The starting design was an 80-residue minibinder modelled against shikimate kinase from a Gammaproteobacteria bacterium.

Target: MNIFLIGMMGSGKSSVGYSLSKHLSNTFYDLDKEVEKRFNLSIRDIFIEYGEDLFRNEENKLLKEIDLMSNLVVSTGGGIVLSEENCMILKKHKTYFLESNVEDMYERAMKRENDRPLLKGMDITQFKNLYEKRKNLYVDSATTTINVGKKSIEDLTIEIIENEKNII

Starting binder: DHDDFFDDDDADDDRERRRFRRLLRRVERFLERHPDDLTPEQAELFFQFFQYGMNGGDLSSPEFRRLFREVLDIYAAWFL

Modelled complex:
């Protein structure tokens, strides 16, 4: 059994995923970081050198590899649901959509403390439109939707753990 | 007999030229797929980027490096 976290950038997938993995004594797997490791390049440099299509192909390949594994908590990239094949794999696992207020997600993604926020090239209206295009894909790919609201990482982690105990 | 070494500056120029051409191709494909998704300001940046390529602009200039970075940020954000 694997647990996947899906949602837009800024939804808390990696933070919740890491916390969840510690509570479950499962391995934490950040899909975007694994793609970067395989290319020894940042995602932006992968897009330049190889294009977005190759990034999506490697994302799909990693997801297929993970599909054969167990006891992972996996944080995914925001665009993982753009592939129908990926969505079919996600539905086979315990997949949680972290749904959050668009403004809060944008603010979190823009406040990453490095020199270059992940969404520097996108304003909030563009981000909202991108989310609206993806929202139904997240809903349809997930087994459970978690409303992030103002909950802490720990509260979200406990909510997921309790849900796992109650699922048949 | 002493002509066997490439200058490191020449190798860097070749790399920047390849990166520029690759990003041009990515941007062109992006515009084909997402013609209505840019703000007027972002579209102007993309147009300036294409013009820079057509005019043989200086790839080492601070102006070009800023333009390259801004275009890359816009392009990449759509795929994260």
């Amino acid at each position: 059994m694997n647990i996947f976290l899906i949602g837009m950038m800024g939804s808390g997938k990696s933070s919740v995923g890491y916390s969840l993995s510690k509570h479950l004594s499962n391995t934490f797997y950040d899909l975007d970081k694994e793609v970067e490791k395989r290319f020894n390049l940042s995602i932006r440099d992968i897009f330049i050198e190889y294009g977005e299509d190759l990034f999506r192909n490697e994302e799909n390949k990693l997801l297929k590899e993970i599909d054969l594994m167990s006891n992972l908590v996996v944080s995914t990239g925001g665009g993982i649901v753009l592939s129908e094949e990926n969505c079919m794999i996600l539905k086979k696992h315990k997949t949680y959509f972290l749904e959050s207020n668009v403004e809060d997600m944008y603010e979190r993604a823009m406040k990453r403390e490095n020199d270059r926020p992940l969404l520097k090239g996108m304003d909030i209206t563009q981000f909202k439109n991108l989310y609206e295009k993806r929202k139904n894909l997240y809903v349809d790919s997930a087994t459970t939707t978690i409303n992030v609201g103002k909950k802490s990482i720990e509260d979200l982690t406990i909510e997921i753990i309790e849900n796992e105990k109650n699922i048949i | 007999d002493h002509d066997d070494f490439f200058d490191d500056d020449d190798a860097d120029d070749d790399r920047e030229r390849r990166r520029f051409r690759r990003l041009l191709r990515r941007v062109e494909r992006f515009l084909e797929r997402h013609p209505d998704d840019l703000t007027p300001e972002q579209a102007e940046l993309f147009f300036q980027f294409f013009q820079y390529g057509m005019n043989g602009g200086d790839l080492s200039s601070p102006e070009f490096r800023r333009l390259f970075r801004e275009v890359l940020d816009i392009y990449a954000a759509w795929f994260l």

Arginines on the binder's first helix faced the target's Asp45–Glu52 stretch. Its third helix and tail lay between the target's Phe47 and Ile48 on one side and Leu118 and Met122 on the other. All structures and binding outcomes here were computed predictions, not measurements. Each variant carried binder mutations made on the parent sequence, meaning the best design up to that point.

## Variant 1

Arg22→Glu, Arg29→Lys, Leu72→Phe and Ala76→Arg came together. Arg22 had paired with target Glu49, Arg29 had grazed Asp53, Leu72 had rested on Arg44 and Ile48, and Ala76 on Phe47.

Predicted affinity decreased sharply, and no reliable bound arrangement emerged. Charge repulsion was plausible, with Glu22 near target Glu49 and Arg76 near target Arg44, but neither was isolated.

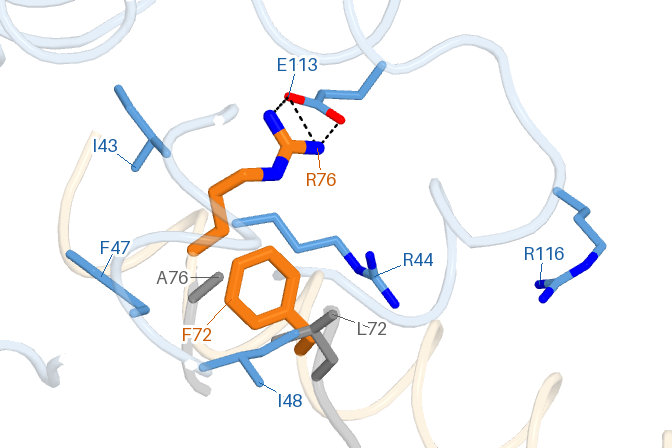
Leu72→Phe and Ala76→Arg near target Arg44, Phe47 and Ile48, with old side chains gray, new ones orange and target residues blue. These views use one predicted model apiece and draw its polar contacts as dashes; only those that persist from model to model count as bonds in the text.

## Variant 2

Arg22→Ala, Arg26→His and Arg29→Lys changed the helix facing target Phe47–Asp53, where Arg26 had hydrogen-bonded to the backbone. Trp78→Phe replaced a ring touching target Met122, Gln126 and Leu130.

The variant ranked about level, and the parent stayed. Ala22 lost its salt bridge and Phe78 kept only target Met122. His26 bonded to the backbone of target Ile48 and Gly51, and Lys29 paired with Asp53, so gains may have offset losses.

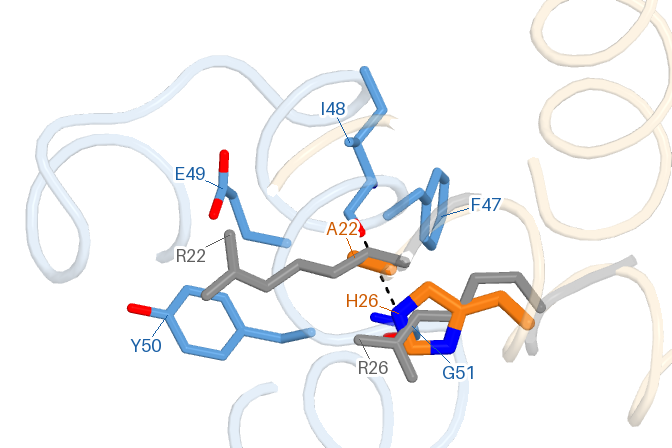
Arg26→His and Arg22→Ala beside target Phe47 through Gly51.

## Variant 3

Asp73→Tyr replaced a third-helix carboxylate that had formed salt bridges with target Arg44 and Arg116.

Predicted affinity was far lower, and the binder could not be placed with confidence. This basic patch probably favored a compact negative group over a bulky neutral ring.

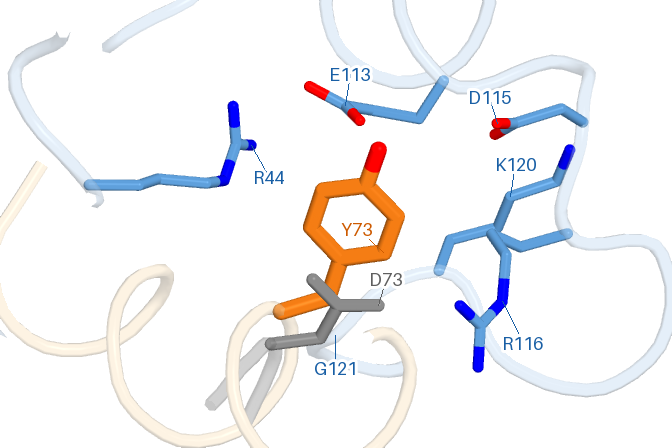
Asp73→Tyr near target Arg44, Arg116 and Lys120.

## Variant 4

Phe5→Val altered a position with no lasting target contact, while Ala76→Met extended a side chain resting on target Phe47.

This ranked higher and became the parent sequence. Met76 reached target Ile43 and Arg44 as well as Phe47, and binder Arg69 lost its like-charge encounter with target Arg116. Better hydrophobic filling was a likely reason, although Val5 could have contributed indirectly.

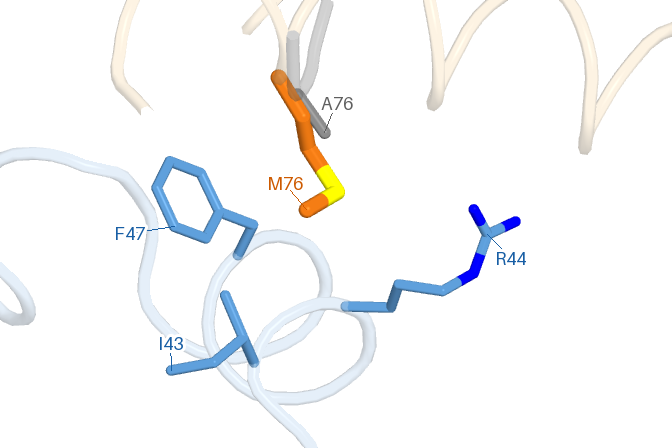
Ala76→Met beside target Ile43, Arg44 and Phe47.

## Variant 5

The mutations were Asp9→Glu, Arg26→Asn, Arg29→Lys and Phe79→Ala. Asp9 had lain outside the interface, Arg26 had bonded to the target's Phe47–Glu49 backbone, Arg29 had by now paired with Asp53, and Phe79 had touched Phe47 and Glu52.

Predicted affinity increased, and all four were carried forward. Asn26 retained backbone bonds to target Phe47 and Ile48, while Lys29 only brushed Asp53. Ala79 kept the old packing partners and added a backbone bond to target Arg134. A smaller residue may have seated the tail better, though no mutation could be credited alone.

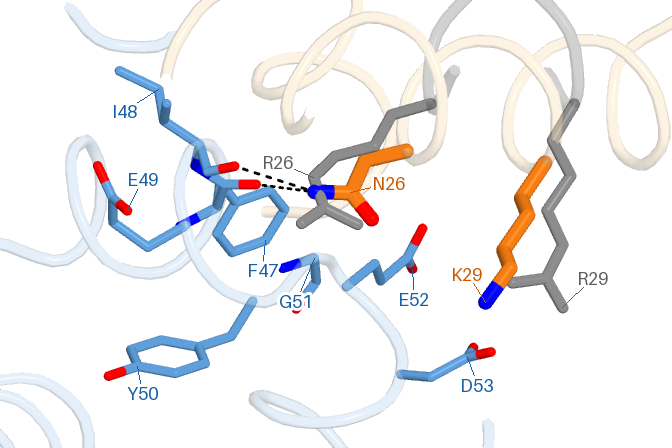
Arg26→Asn and Arg29→Lys along target Phe47 through Asp53.

## Variant 6

Arg19→Ala, Asn26→Thr, Ile74→His and Leu80→Met were combined. Arg19 had paired with target Asp45 and Glu49, Asn26 had bonded to the backbone, Ile74 had touched Gly121, and Leu80 had nestled against Ile43, Phe55 and Leu118.

The variant ranked far lower. Ala19 and His74 made only glancing contact, Thr26 had no steady partner, and Met80 lost target Leu118. Weakened polar anchoring by the first helix probably contributed.

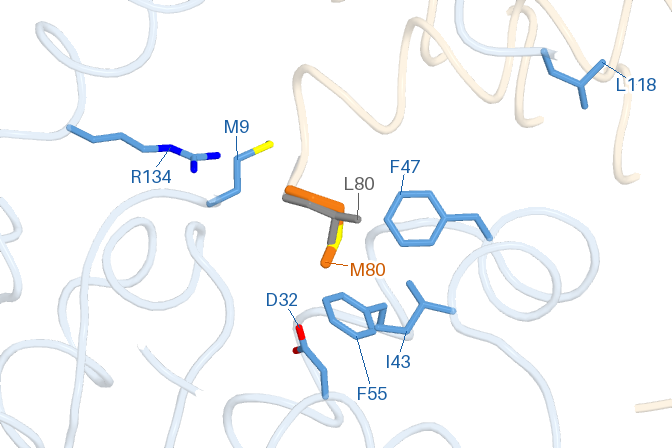
Leu80→Met among target Ile43, Phe47, Phe55 and Leu118.

## Variant 7

Ala79→Tyr enlarged a residue that had touched target Phe47 and Glu52, with backbone bonds to Arg56 and Arg134.

Predicted affinity decreased. Tyr79 kept target Phe47 and Arg56 but lost Glu52 and Arg134, suggesting that the ring shifted the tail.

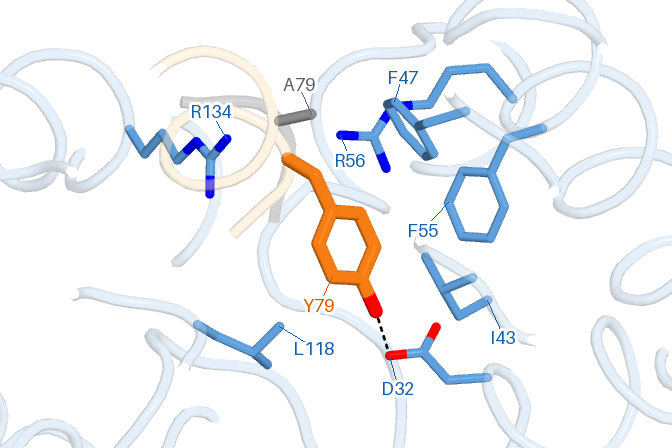
Ala79→Tyr near target Phe47, Arg56 and Arg134.

## Variant 8

This variant carried Arg22→Tyr, Met76→Leu, Ala77→Pro and Leu80→Tyr. Arg22 had paired with target Glu49, Met76 and Leu80 had shared Ile43, and Ala77 had touched Leu119, Gly121 and Met122.

Predicted affinity was essentially unchanged, so the parent stood. Tyr22 lay along target Glu49–Gly51, Leu76 traded Ile43 for Leu118, Pro77 lost Gly121, and Tyr80 hydrogen-bonded to Asp32. The new contacts may simply have balanced losses, including the salt bridges to target Glu49 from position 22 and Asp45 from position 19.

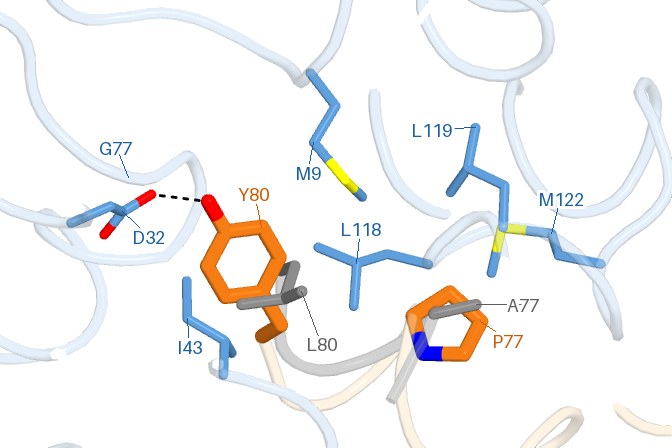
Leu80→Tyr and Ala77→Pro near target Asp32, Ile43, Leu118 and Met122.

## Variant 9

Ala77→Thr and Ala79→Gly changed alanines that had faced the target's Leu119–Met122 segment and its Phe47 and Glu52, respectively.

The pair ranked lower. Thr77 lost target Gly121, and binder Gly79 kept only its backbone bond to target Arg56. Removing the methyl group plausibly cost both packing and helix stability, though the threonine might have shared responsibility.

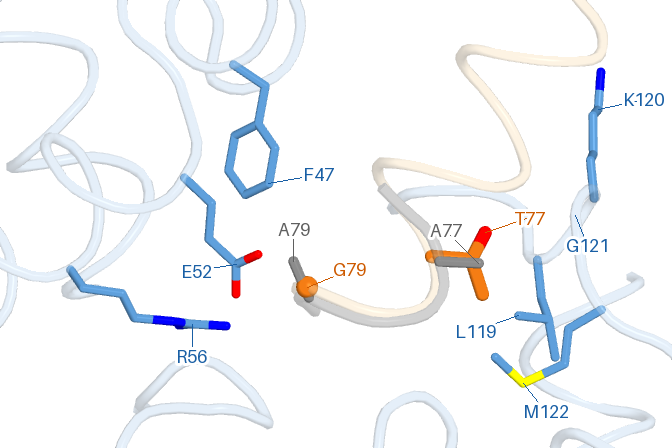
Ala77→Thr and Ala79→Gly near target Phe47, Glu52, Gly121 and Met122.

## Variant 10

Asn26→His replaced an amide that had bonded to the backbone of target Phe47 and Ile48 and touched Gly51.

Predicted affinity was higher, making this the parent sequence. His26 bonded to the backbone of target Ile48 and Gly51 and packed against Tyr50 and Gly51. Its compact ring apparently combined hydrogen bonding with broader coverage of this helix end.

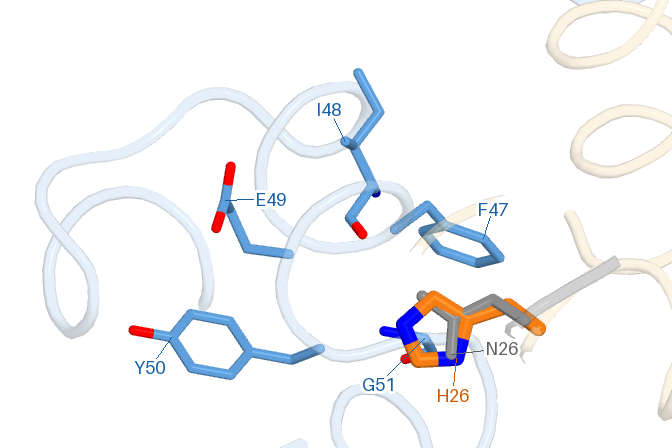
Asn26→His beside target Ile48, Tyr50 and Gly51.

## Variant 11

Leu23→Ile and His34→Tyr changed residues that had skimmed target Ile48 and Lys133. Alongside them, Arg33→Gly replaced a partner of target Glu52 and Asp53, and Tyr75→Leu a ring against Phe47 and Glu52.

Predicted affinity decreased greatly. Ile23 remained marginal and Tyr34 packed against target Lys133, but Gly33 and Leu75 made no steady contact. Losing both holds on target Glu52 was a plausible cause.

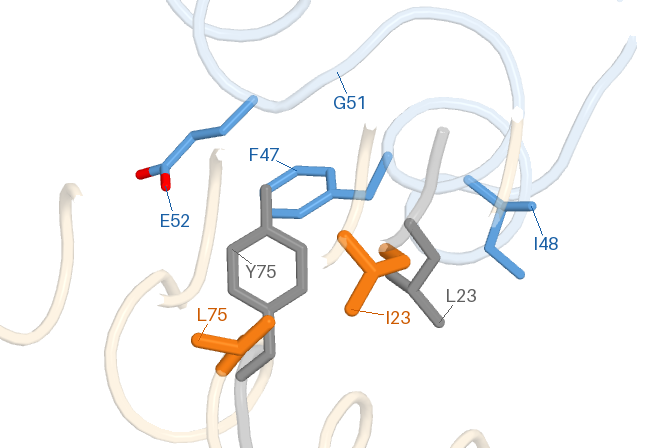
Tyr75→Leu and Leu23→Ile near target Phe47, Ile48 and Glu52.

## Variant 12

Ala79→Val added branching where alanine had touched target Phe47 and Glu52.

It ranked lower. Val79 kept the same partners, so its contacts did not explain the result. Valine's weaker helix preference may have mattered, as may binder Arg69's renewed approach to target Arg116.

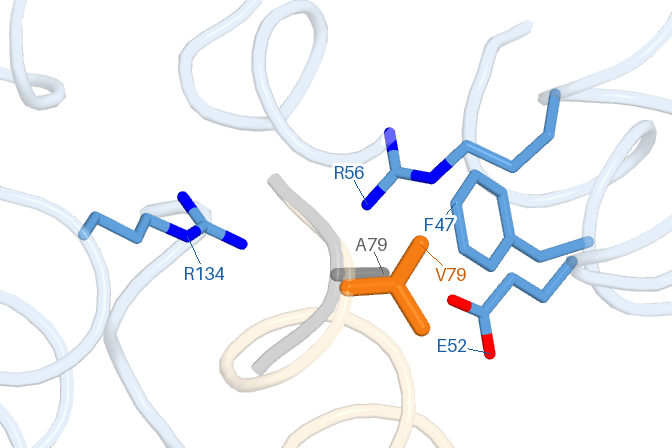
Ala79→Val near target Phe47, Glu52, Arg56 and Arg134.

## Variant 13

Phe68→Tyr and Tyr75→Lys altered third-helix rings. Phe68 had packed against target Ile48, while Tyr75 had covered Phe47 and bonded to the Glu52 backbone.

Predicted affinity was much lower. Both new residues made only faint contact, and Lys75 formed no salt bridge with target Glu52. This surface seemed to need aromatic packing more than added charge.

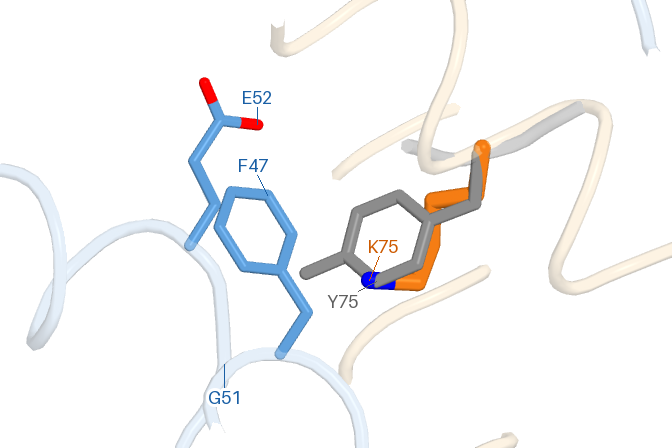
Tyr75→Lys beside target Phe47, Gly51 and Glu52.

## Variant 14

Asp37→Glu, Asp73→Ser, Tyr75→Val and Leu80→Tyr came together. The aspartates had paired with target Lys133 and Arg44, respectively, while Tyr75 and Leu80 had both touched Phe47.

The variant ranked far below the parent. Glu37 kept its salt bridge and Tyr80 reached target Asp32, but Ser73 lost Arg44 and Val75 disengaged. Since Tyr80 had been tolerated in variant 8, positions 73 and 75 were the stronger suspects.

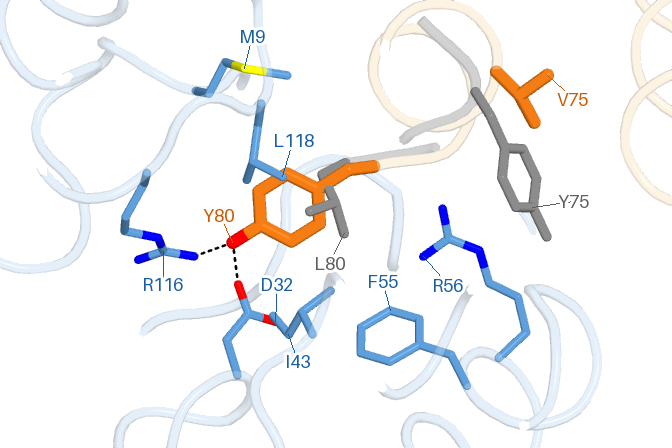
Leu80→Tyr and Tyr75→Val, with target Asp32, Ile43, Phe55 and Leu118.

## Variant 15

Arg19→Tyr and Asp73→Asn neutralized partners of target Asp45, Glu49 and Arg44. Ala79→Tyr and Leu80→Thr changed tail residues that had both touched target Phe47.

Predicted affinity decreased steeply. Tyr19 kept only target Ile48, and Asn73 touched Lys120. Tyr79 took over Leu80's hydrophobic partners, while Thr80 met target Met9 and Leu118. The rearranged tail probably could not make up for the missing salt bridges.

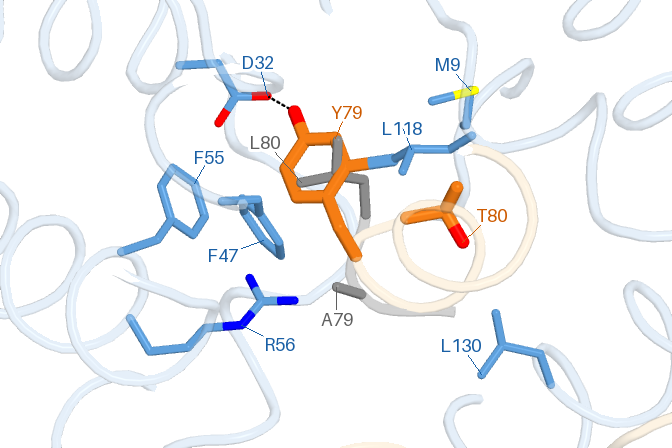
Leu80→Thr and Ala79→Tyr near target Met9, Asp32, Phe47, Phe55 and Leu118.

## The final design and the target's preferences

Variant 10 was the best overall and ranked far higher than the start, with a confidently predicted interface. It carried Phe5→Val, Asp9→Glu, Arg26→His, Arg29→Lys, Ala76→Met and Phe79→Ala.

Final binder: DHDDVFDDEDADDDRERRRFRRLLRHVEKFLERHPDDLTPEQAELFFQFFQYGMNGGDLSSPEFRRLFREVLDIYMAWAL

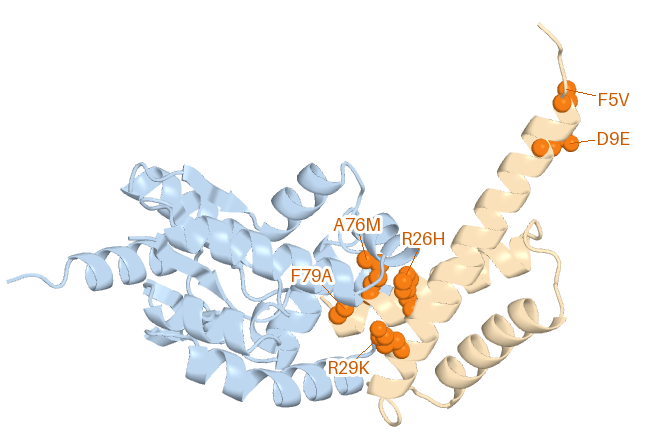
The final complex, with the target pale blue, the binder pale orange and side chains differing from the start as orange spheres.

The predictions favored hydrophobic coverage around target Ile43, Phe47 and Ile48, supplied by binder Phe68, Leu72, Tyr75, Met76 and Leu80. They preferred an aromatic at 75, a longer nonpolar chain at 76 and alanine at 79. Around that core, they favored binder Asp73 opposite target Arg44, His26 against the Ile48–Gly51 backbone, and basic residues at 19 and 33 facing the target's acidic side chains. Much of this rested on combined mutations, with only positions 26, 73 and 79 tested singly.

Binder positions 22, 78 and 80 tolerated some change in combination. The predictions argued against replacing Asp73 or Tyr75, putting tyrosine, valine or probably glycine at 79, and placing like charges across the interface.